Side-chain changes in a minibinder designed against bacteriohemerythrin

The target was a bacteriohemerythrin from Rhodospirillales, with the sequence: MADEIVLPITWMDVLETGVPELDAEHRALIDQCNILISLMQGSGPWARVVAAARELALSCHAHFRTEEALLDQYDFPRLDRHKAQHRELERRFNELVGVLSGTDGSSDEHRAAALTVRGTLIDILFRHDLDYKSHLQNAAGR

The starting design was a 70-residue minibinder: SKEEKARKILEKNKLLSSALVEFLMKKFKEVREEKDEKKREKKKEEFRKALYQNTNGDKEFINEVMRLLN

Predicted structure:
């Protein structure tokens, strides 16, 4: 496998929250992220990269509000902490969009940016297992 | 312990946030705790896939971690 290629994110069973709306949104975010990763590694206009990054950031923002509302509905006890994590992730995406908007950099810089985008989304996707997955599963069984 | 060794190895990887290290350690422990050989091998393969995804396919790193489960 080439060390220079940033791999797409693939769905894994462990990513399932068990809440269909959240699982659908997570899958859509993966699709958007993979498009962005592919564009960052391609030879097309950089403006398409910036547009895709902005679109992903907006989708993450909307997703976080949906998730927060559901967690509130199910009385998740650590909701304020979880919201704070979402605000930090939003800040990281907005910062990334700003960096991408100002660069037409080298292939090394493009690969580093793709790894950053990928890592940020991975943090979002795997966090549910540590934070709220069991709480939602218990609440859904009411 | 093997869990302490695994954590130290995971913490050295710059692609792994502290949250991902905790997630991966949770899965590592679940493999070790599984007594049924068939279920353990399935959990081992899922753990390998999680490592692959979270390290952008770093096979040498993955093999180093997986050796602790042998």
């Amino acid at each position: 496998m080439a060390d220079e290629i940033v791999l797409p994110i693939t769905w894994m069973d462990v990513l399932e929250t068990g809440v269909p709306e959240l699982d659908a949104e997570h899958r859509a975010l993966i699709d958007q992220c993979n498009i962005l990763i592919s564009l960052m590694q391609g030879s097309g206009p950089w403006a398409r990269v910036v547009a895709a990054a902005r679109e992903l950031a907006l989708s993450c923002h909307a997703h976080f509000r949906t998730e927060e509302a559901l967690l509130d509905q199910y009385d998740f006890p650590r909701l304020d902490r979880h919201k704070a994590q979402h605000r930090e992730l939003e800040r990281r995406f907005n910062e990334l969009v700003g960096v991408l908007s100002g660069t037409d950099g080298s292939s090394d810089e493009h690969r580093a940016a793709a790894l950053t985008v990928r890592g940020t989304l991975i943090d979002i996707l795997f966090r549910h297992d540590l934070d709220y997955k069991s709480h939602l599963q218990n609440a859904a069984g009411r | 312990s093997k869990e302490e060794k695994a954590r130290k190895i995971l913490e050295k990887n710059k692609l792994l946030s502290s949250a991902l290290v905790e997630f991966l350690m949770k899965k590592f422990k679940e493999v070790r705790e599984e007594k049924d050989e068939k279920k353990r091998e399935k959990k081992k393969e899922e753990f390998r896939k999680a490592l692959y995804q979270n390290t952008n396919g770093d096979k040498e790193f993955i093999n180093e971690v997986m050796r602790l489960l042998n």

The site comprised a loop near the target's N-terminus (Ile5 to Met12), nearby Val14, and a helical stretch from Arg111 to Leu130. Initially, the binder's Ser17 and second helix faced that stretch, while Tyr52, Gln53 and Asn56 met the loop. All structures and shifts in binding described here were computed, and none was checked by experiment.

Aspartate in place of the binder's Lys27 was predicted to be highly unfavorable for binding. The lysine had only grazed the target's Val14 and Asp129, and the variant could not be reliably positioned on the target. A negative charge so near Asp129 may have been repelled.

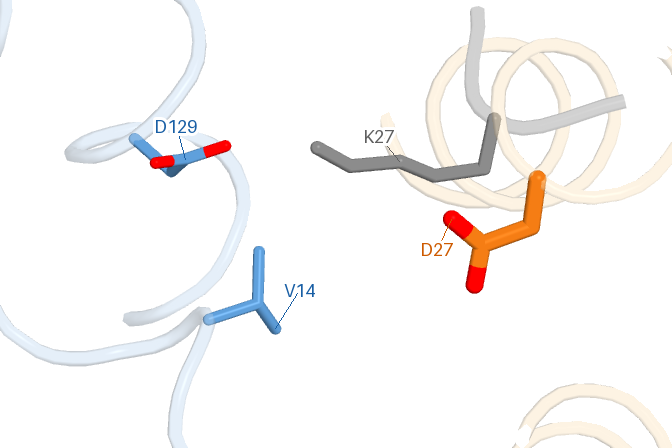
Aspartate (orange) in place of the binder's Lys27 (gray), with the target's Val14 and Asp129 (blue). Dashes in these pictures mark polar contacts in a single prediction; only those that persist from model to model count as bonds in the text.

Tyrosine in place of Asn54, aspartate in place of Asn56 and lysine in place of Gly57 together gave a large predicted loss in affinity. No dependable complex emerged, and no single change could be blamed. Asn56 had hydrogen-bonded to the backbone of the target's Ile5 and Leu7 and rested against Leu7 and Leu115; aspartate lacks its side-chain hydrogen-bond donor. Asn54 and Gly57 had made only marginal contact.

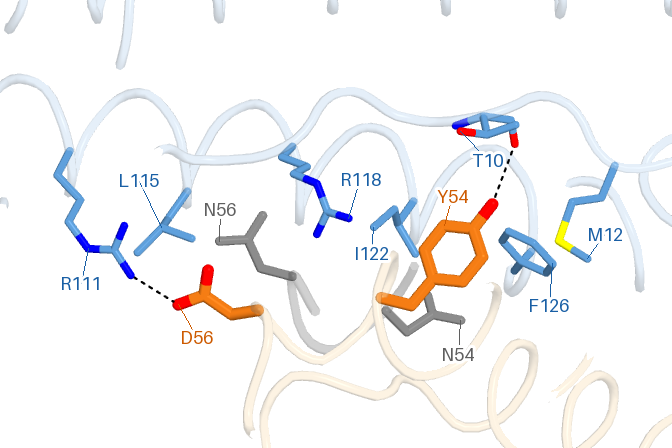
Aspartate at 56 and tyrosine at 54, with target residues including Leu115, Ile122 and Phe126.

Carrying phenylalanine in place of Ala19, the binder was expected to attach more firmly. Alanine had scarcely reached the target's Arg127 and Leu130, whereas the ring lay against both and against Phe126, probably covering nonpolar surface that a methyl group left exposed. This became the best design so far.

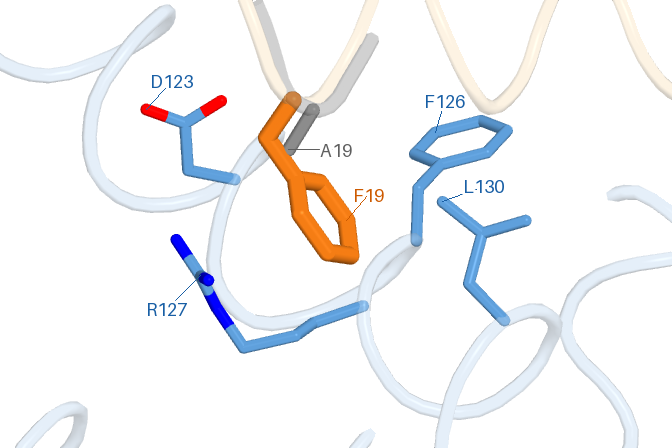
Phenylalanine in place of Ala19, with the target's Asp123, Phe126, Arg127 and Leu130.

The sequence containing alanine in place of Phe19, leucine in place of Ala50 and glutamate in place of Gln53 was modelled as binding much more loosely. Its placement was uncertain. Besides removing the new ring, it enlarged a residue beside the target's Met12 and put a charge where Gln53 had hydrogen-bonded to the backbone of Thr10. These effects could not be separated.

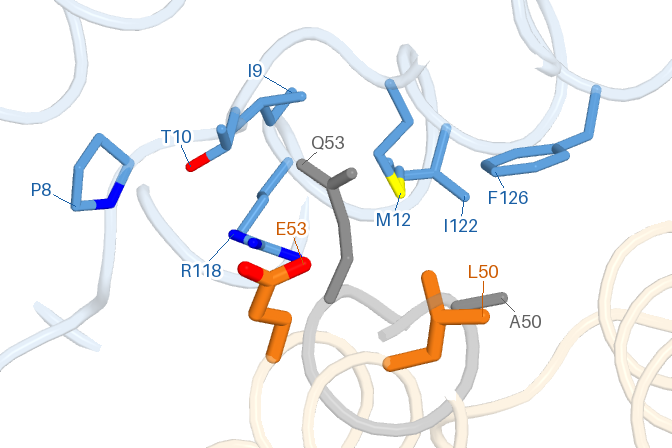
Glutamate at 53 and leucine at 50, with target residues including Ile9, Thr10 and Met12.

Phenylalanine in place of Asn54, in the third helix, was predicted to favor binding. Asparagine had leaned on the target's Phe126, while the ring engaged Ile122 as well, a nonpolar pair that presumably suited it better than an amide. Elsewhere, Phe19 gained contact with Asp123, Leu20 left Phe126, and Gln53 left Met12. The change was carried forward alongside Phe19.

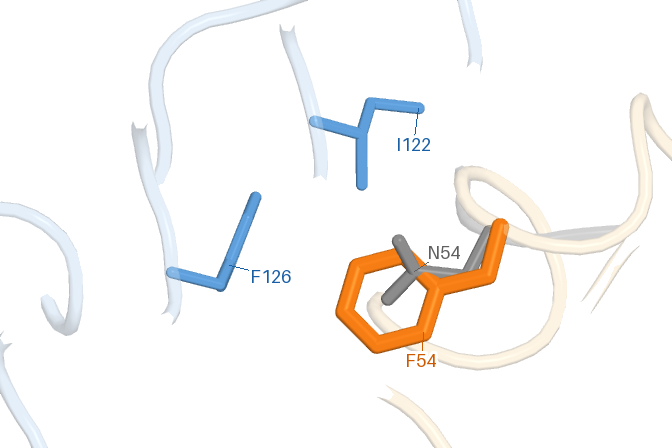
Phenylalanine in place of Asn54, with the target's Ile122 and Phe126.

Methionine in place of Gln53 probably made no real difference to computed affinity. Glutamine had touched the target's Ile9 and hydrogen-bonded to the Thr10 backbone. Methionine gave up that bond but packed against Ile9, Thr10, Met12, Ile122 and Phe126, and the binder's backbone bond to Arg118 survived. Added packing seemed to offset the lost polar contact, and Gln53 stayed.

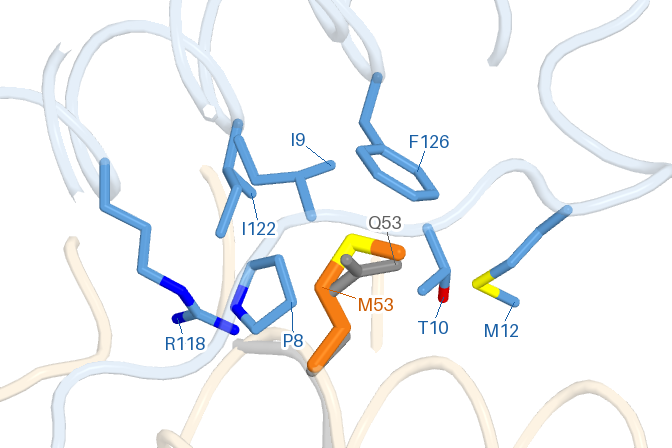
Methionine in place of Gln53, with target residues including Ile9, Thr10, Met12 and Phe126.

With tyrosine in place of Phe23, proline in place of Lys59 and threonine in place of Ile62, the binder was predicted to hold the target more firmly. The ring at 23 stayed on the target's Phe126 and Asp129, exchanged Val14 for Leu130, and added a hydrogen bond to Asp129. Gln53 gained a further bond to Thr10, while Lys26 lost its bonds to Asp129 and Tyr52 left Leu7. Positions 59 and 62, in the fourth helix, had no lasting target contact before or after, making tyrosine a plausible but unproven source of the gain. All three changes entered the best design so far.

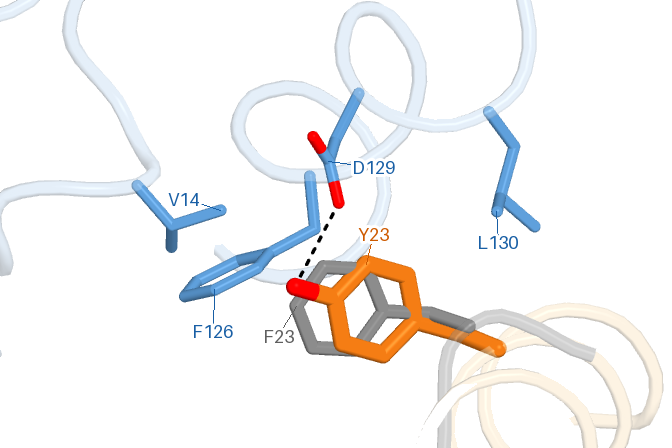
Tyrosine in place of Phe23, with the target's Val14, Phe126, Asp129 and Leu130.

The sequence containing valine in place of Ala50 bound with much the same predicted tightness. Alanine had only brushed the target's Met12, and valine settled against both Met12 and Phe126. There was evidently room for it, but the extra contact brought no clear benefit and the change was not kept.

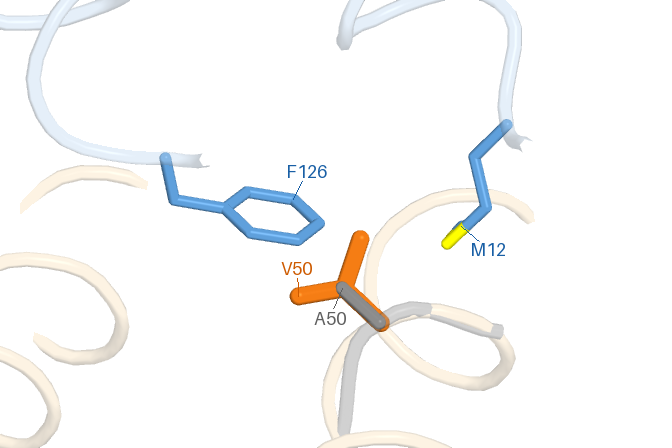
Valine in place of Ala50, with the target's Met12 and Phe126.

Asparagine in place of Tyr23 was computed to be unfavorable for binding. It still touched the target's Leu130 and formed a hydrogen bond to the Phe126 backbone, but lost the packing on Phe126 and Asp129 and the bond to Asp129. A small polar group apparently could not substitute for the ring, so Tyr23 remained.

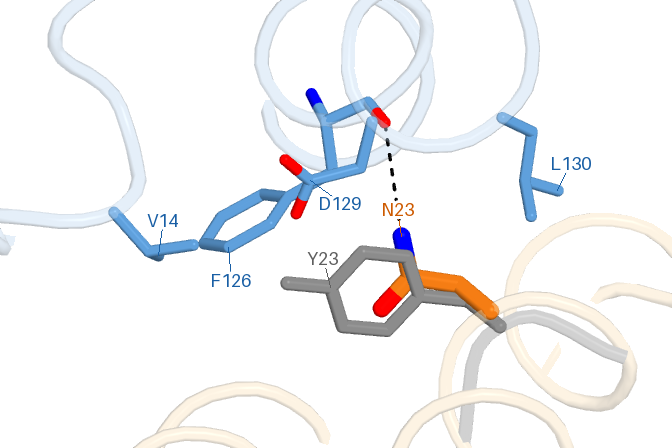
Asparagine in place of Tyr23, with the target's Val14, Phe126, Asp129 and Leu130.

Valine in place of Ala50, methionine in place of Gln53 and valine in place of Thr55 left predicted affinity about where it was. Val50 and Met53 both reached the target's Met12 and Phe126, at the cost of glutamine's hydrogen bonds to Thr10, while position 55 made no sustained contact in either form. The best design so far was unchanged.

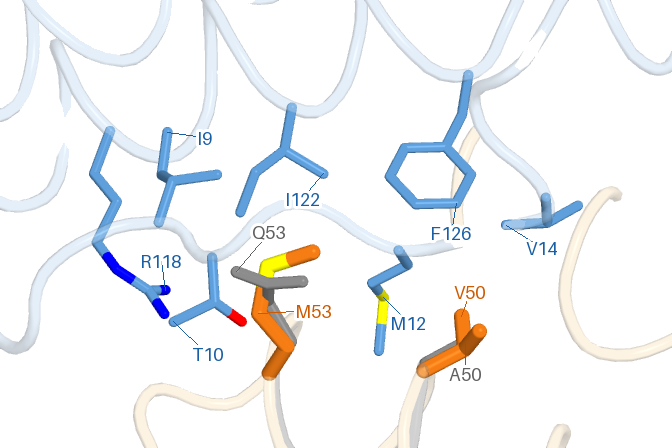
Methionine at 53 and valine at 50, with target residues including Thr10, Met12 and Phe126.

Carrying phenylalanine in place of Met25, valine in place of Ala50 and methionine in place of Gln53, the binder was expected to attach about as firmly as before. Neither residue at 25 engaged the target steadily, and the other two changes repeated the exchange of Thr10 hydrogen bonds for nonpolar packing. Again, more contact did not mean a better design, and none was adopted.

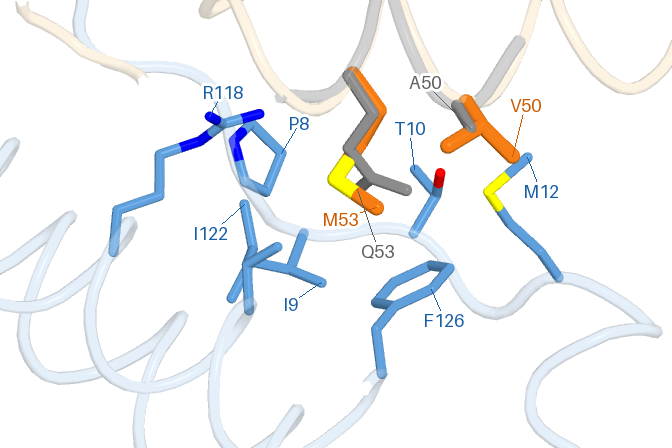
Methionine at 53 and valine at 50, with target residues including Pro8, Ile9, Met12 and Ile122.

The sequence containing glutamate in place of Phe19, glutamine in place of Lys26 and tryptophan in place of Phe54 was predicted to bind far more loosely. Glu19 formed a salt bridge with the target's Arg127 but surrendered the ring's contacts with Asp123, Phe126 and Leu130. Gln26 largely withdrew from Leu130, and Trp54 added Met12 to its contacts with Ile122 and Phe126. Lost packing at 19 or crowding at 54 could each have contributed, and the salt bridge did not rescue the combination.

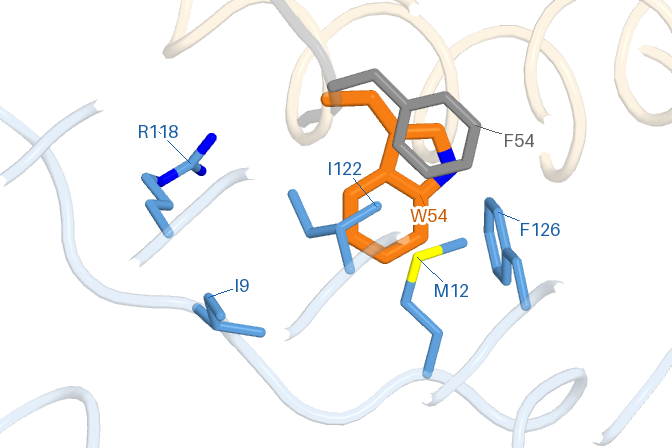
Tryptophan in place of Phe54, with target residues including Met12, Ile122 and Phe126.

Tyrosine in place of Phe54 was, by prediction, strongly unfavorable for binding. Both rings packed on the target's Ile122 and Phe126, so the contacts did not explain the loss. One possibility is that the hydroxyl, reaching farther than the original asparagine, was forced into a tight nonpolar space without a hydrogen-bonding partner. Phe54 was retained.

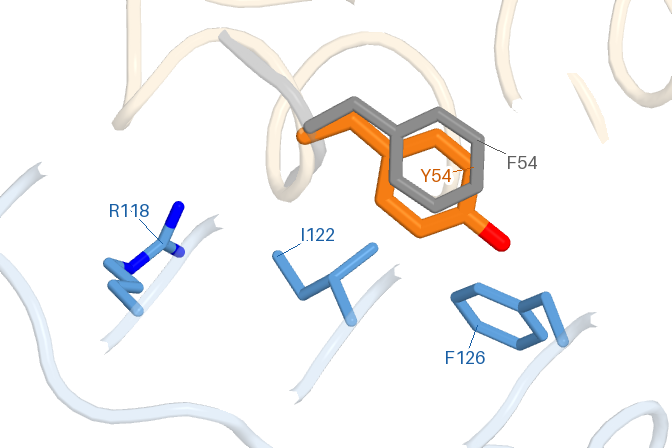
Tyrosine in place of Phe54, with the target's Arg118, Ile122 and Phe126.

Arginine in place of Phe19 probably meant a loss in modelled affinity. Of the ring's partners on the target it kept only Arg127, now bringing like charges together. Tyr23 also lost its hydrogen bond to Asp129, although Lys26 regained a salt bridge there. Repulsion and reduced packing were both plausible causes.

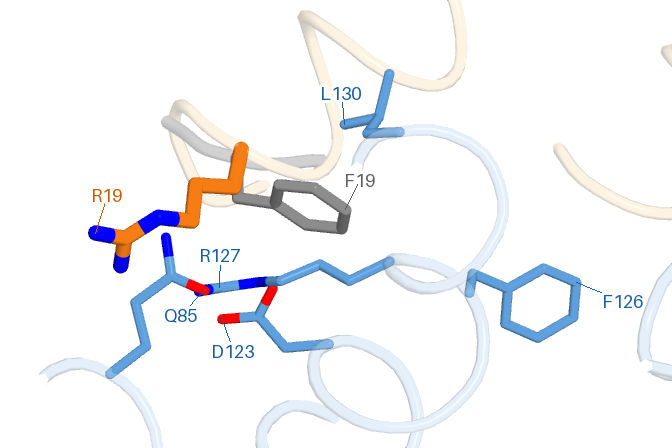
Arginine in place of Phe19, with target residues including Asp123, Phe126, Arg127 and Leu130.

With lysine in place of Phe19, the binder was predicted to attach less firmly. Lysine likewise placed a positive charge beside the target's Arg127 and abandoned Asp123, Phe126 and Leu130. Asp129 lost both its hydrogen bond from Tyr23 and a salt bridge that Lys27 made in the best design so far. Neither basic residue displaced Phe19.

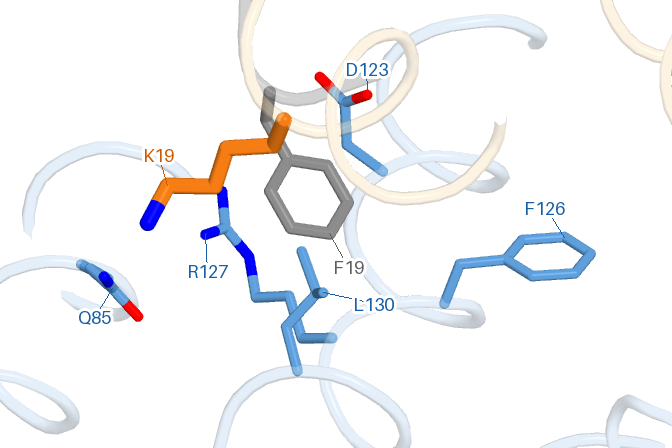
Lysine in place of Phe19, with target residues including Phe126, Arg127 and Leu130.

The sequence containing tryptophan in place of Phe19, isoleucine in place of Lys27 and methionine in place of Gln53 bound more loosely in the predictions. Tryptophan kept the target's Phe126 and Arg127 but not Asp123 or Leu130. Isoleucine removed the salt bridge to Asp129, and Tyr23 also came away from that residue. Met53 again traded the Thr10 bonds for packing; since it had been neutral alone, suspicion fell on the other two changes without distinguishing between them.

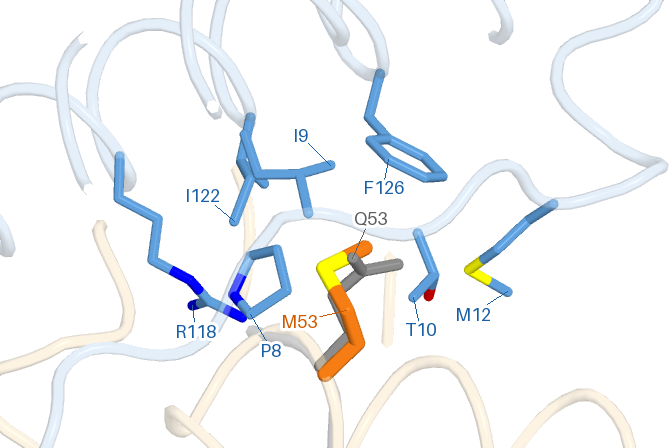
Methionine in place of Gln53, with target residues including Ile9, Thr10, Ile122 and Phe126.

The best design overall carried Phe19, Tyr23, Phe54, Pro59 and Thr62. It had a confidently modelled interface and was predicted to bind far better than the starting design. Its sequence was: SKEEKARKILEKNKLLSSFLVEYLMKKFKEVREEKDEKKREKKKEEFRKALYQFTNGDPEFTNEVMRLLN

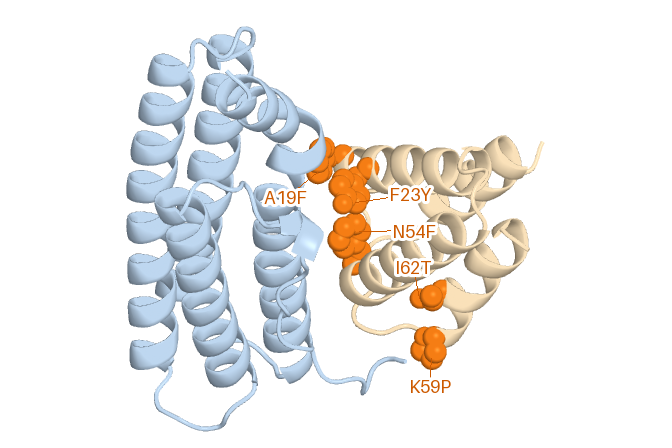
The final complex, with the target in pale blue, the binder in pale orange, and side chains that differ from the start as orange spheres.

The predictions favored a binder that surrounded the target's Phe126 with aromatic rings. Phenylalanine suited position 19, spanning Asp123 to Leu130, and position 54, against Ile122. Position 23 favored a ring, with tyrosine also bonding to Asp129, and lysine at 27 complemented that acid. Ser17 bonded to Asp123, Leu15 and Leu20 covered Leu115 and Ile122, Lys26 rested on Leu130, and Asn56 held the backbone of the target's loop, though none of these was tested alone. Position 53 accepted glutamine for hydrogen bonding or methionine for packing, and position 50 alanine or valine. The predictions argued against a positive charge at 19, a small polar residue at 23, aspartate at 27 and, despite its close resemblance to phenylalanine, tyrosine at 54.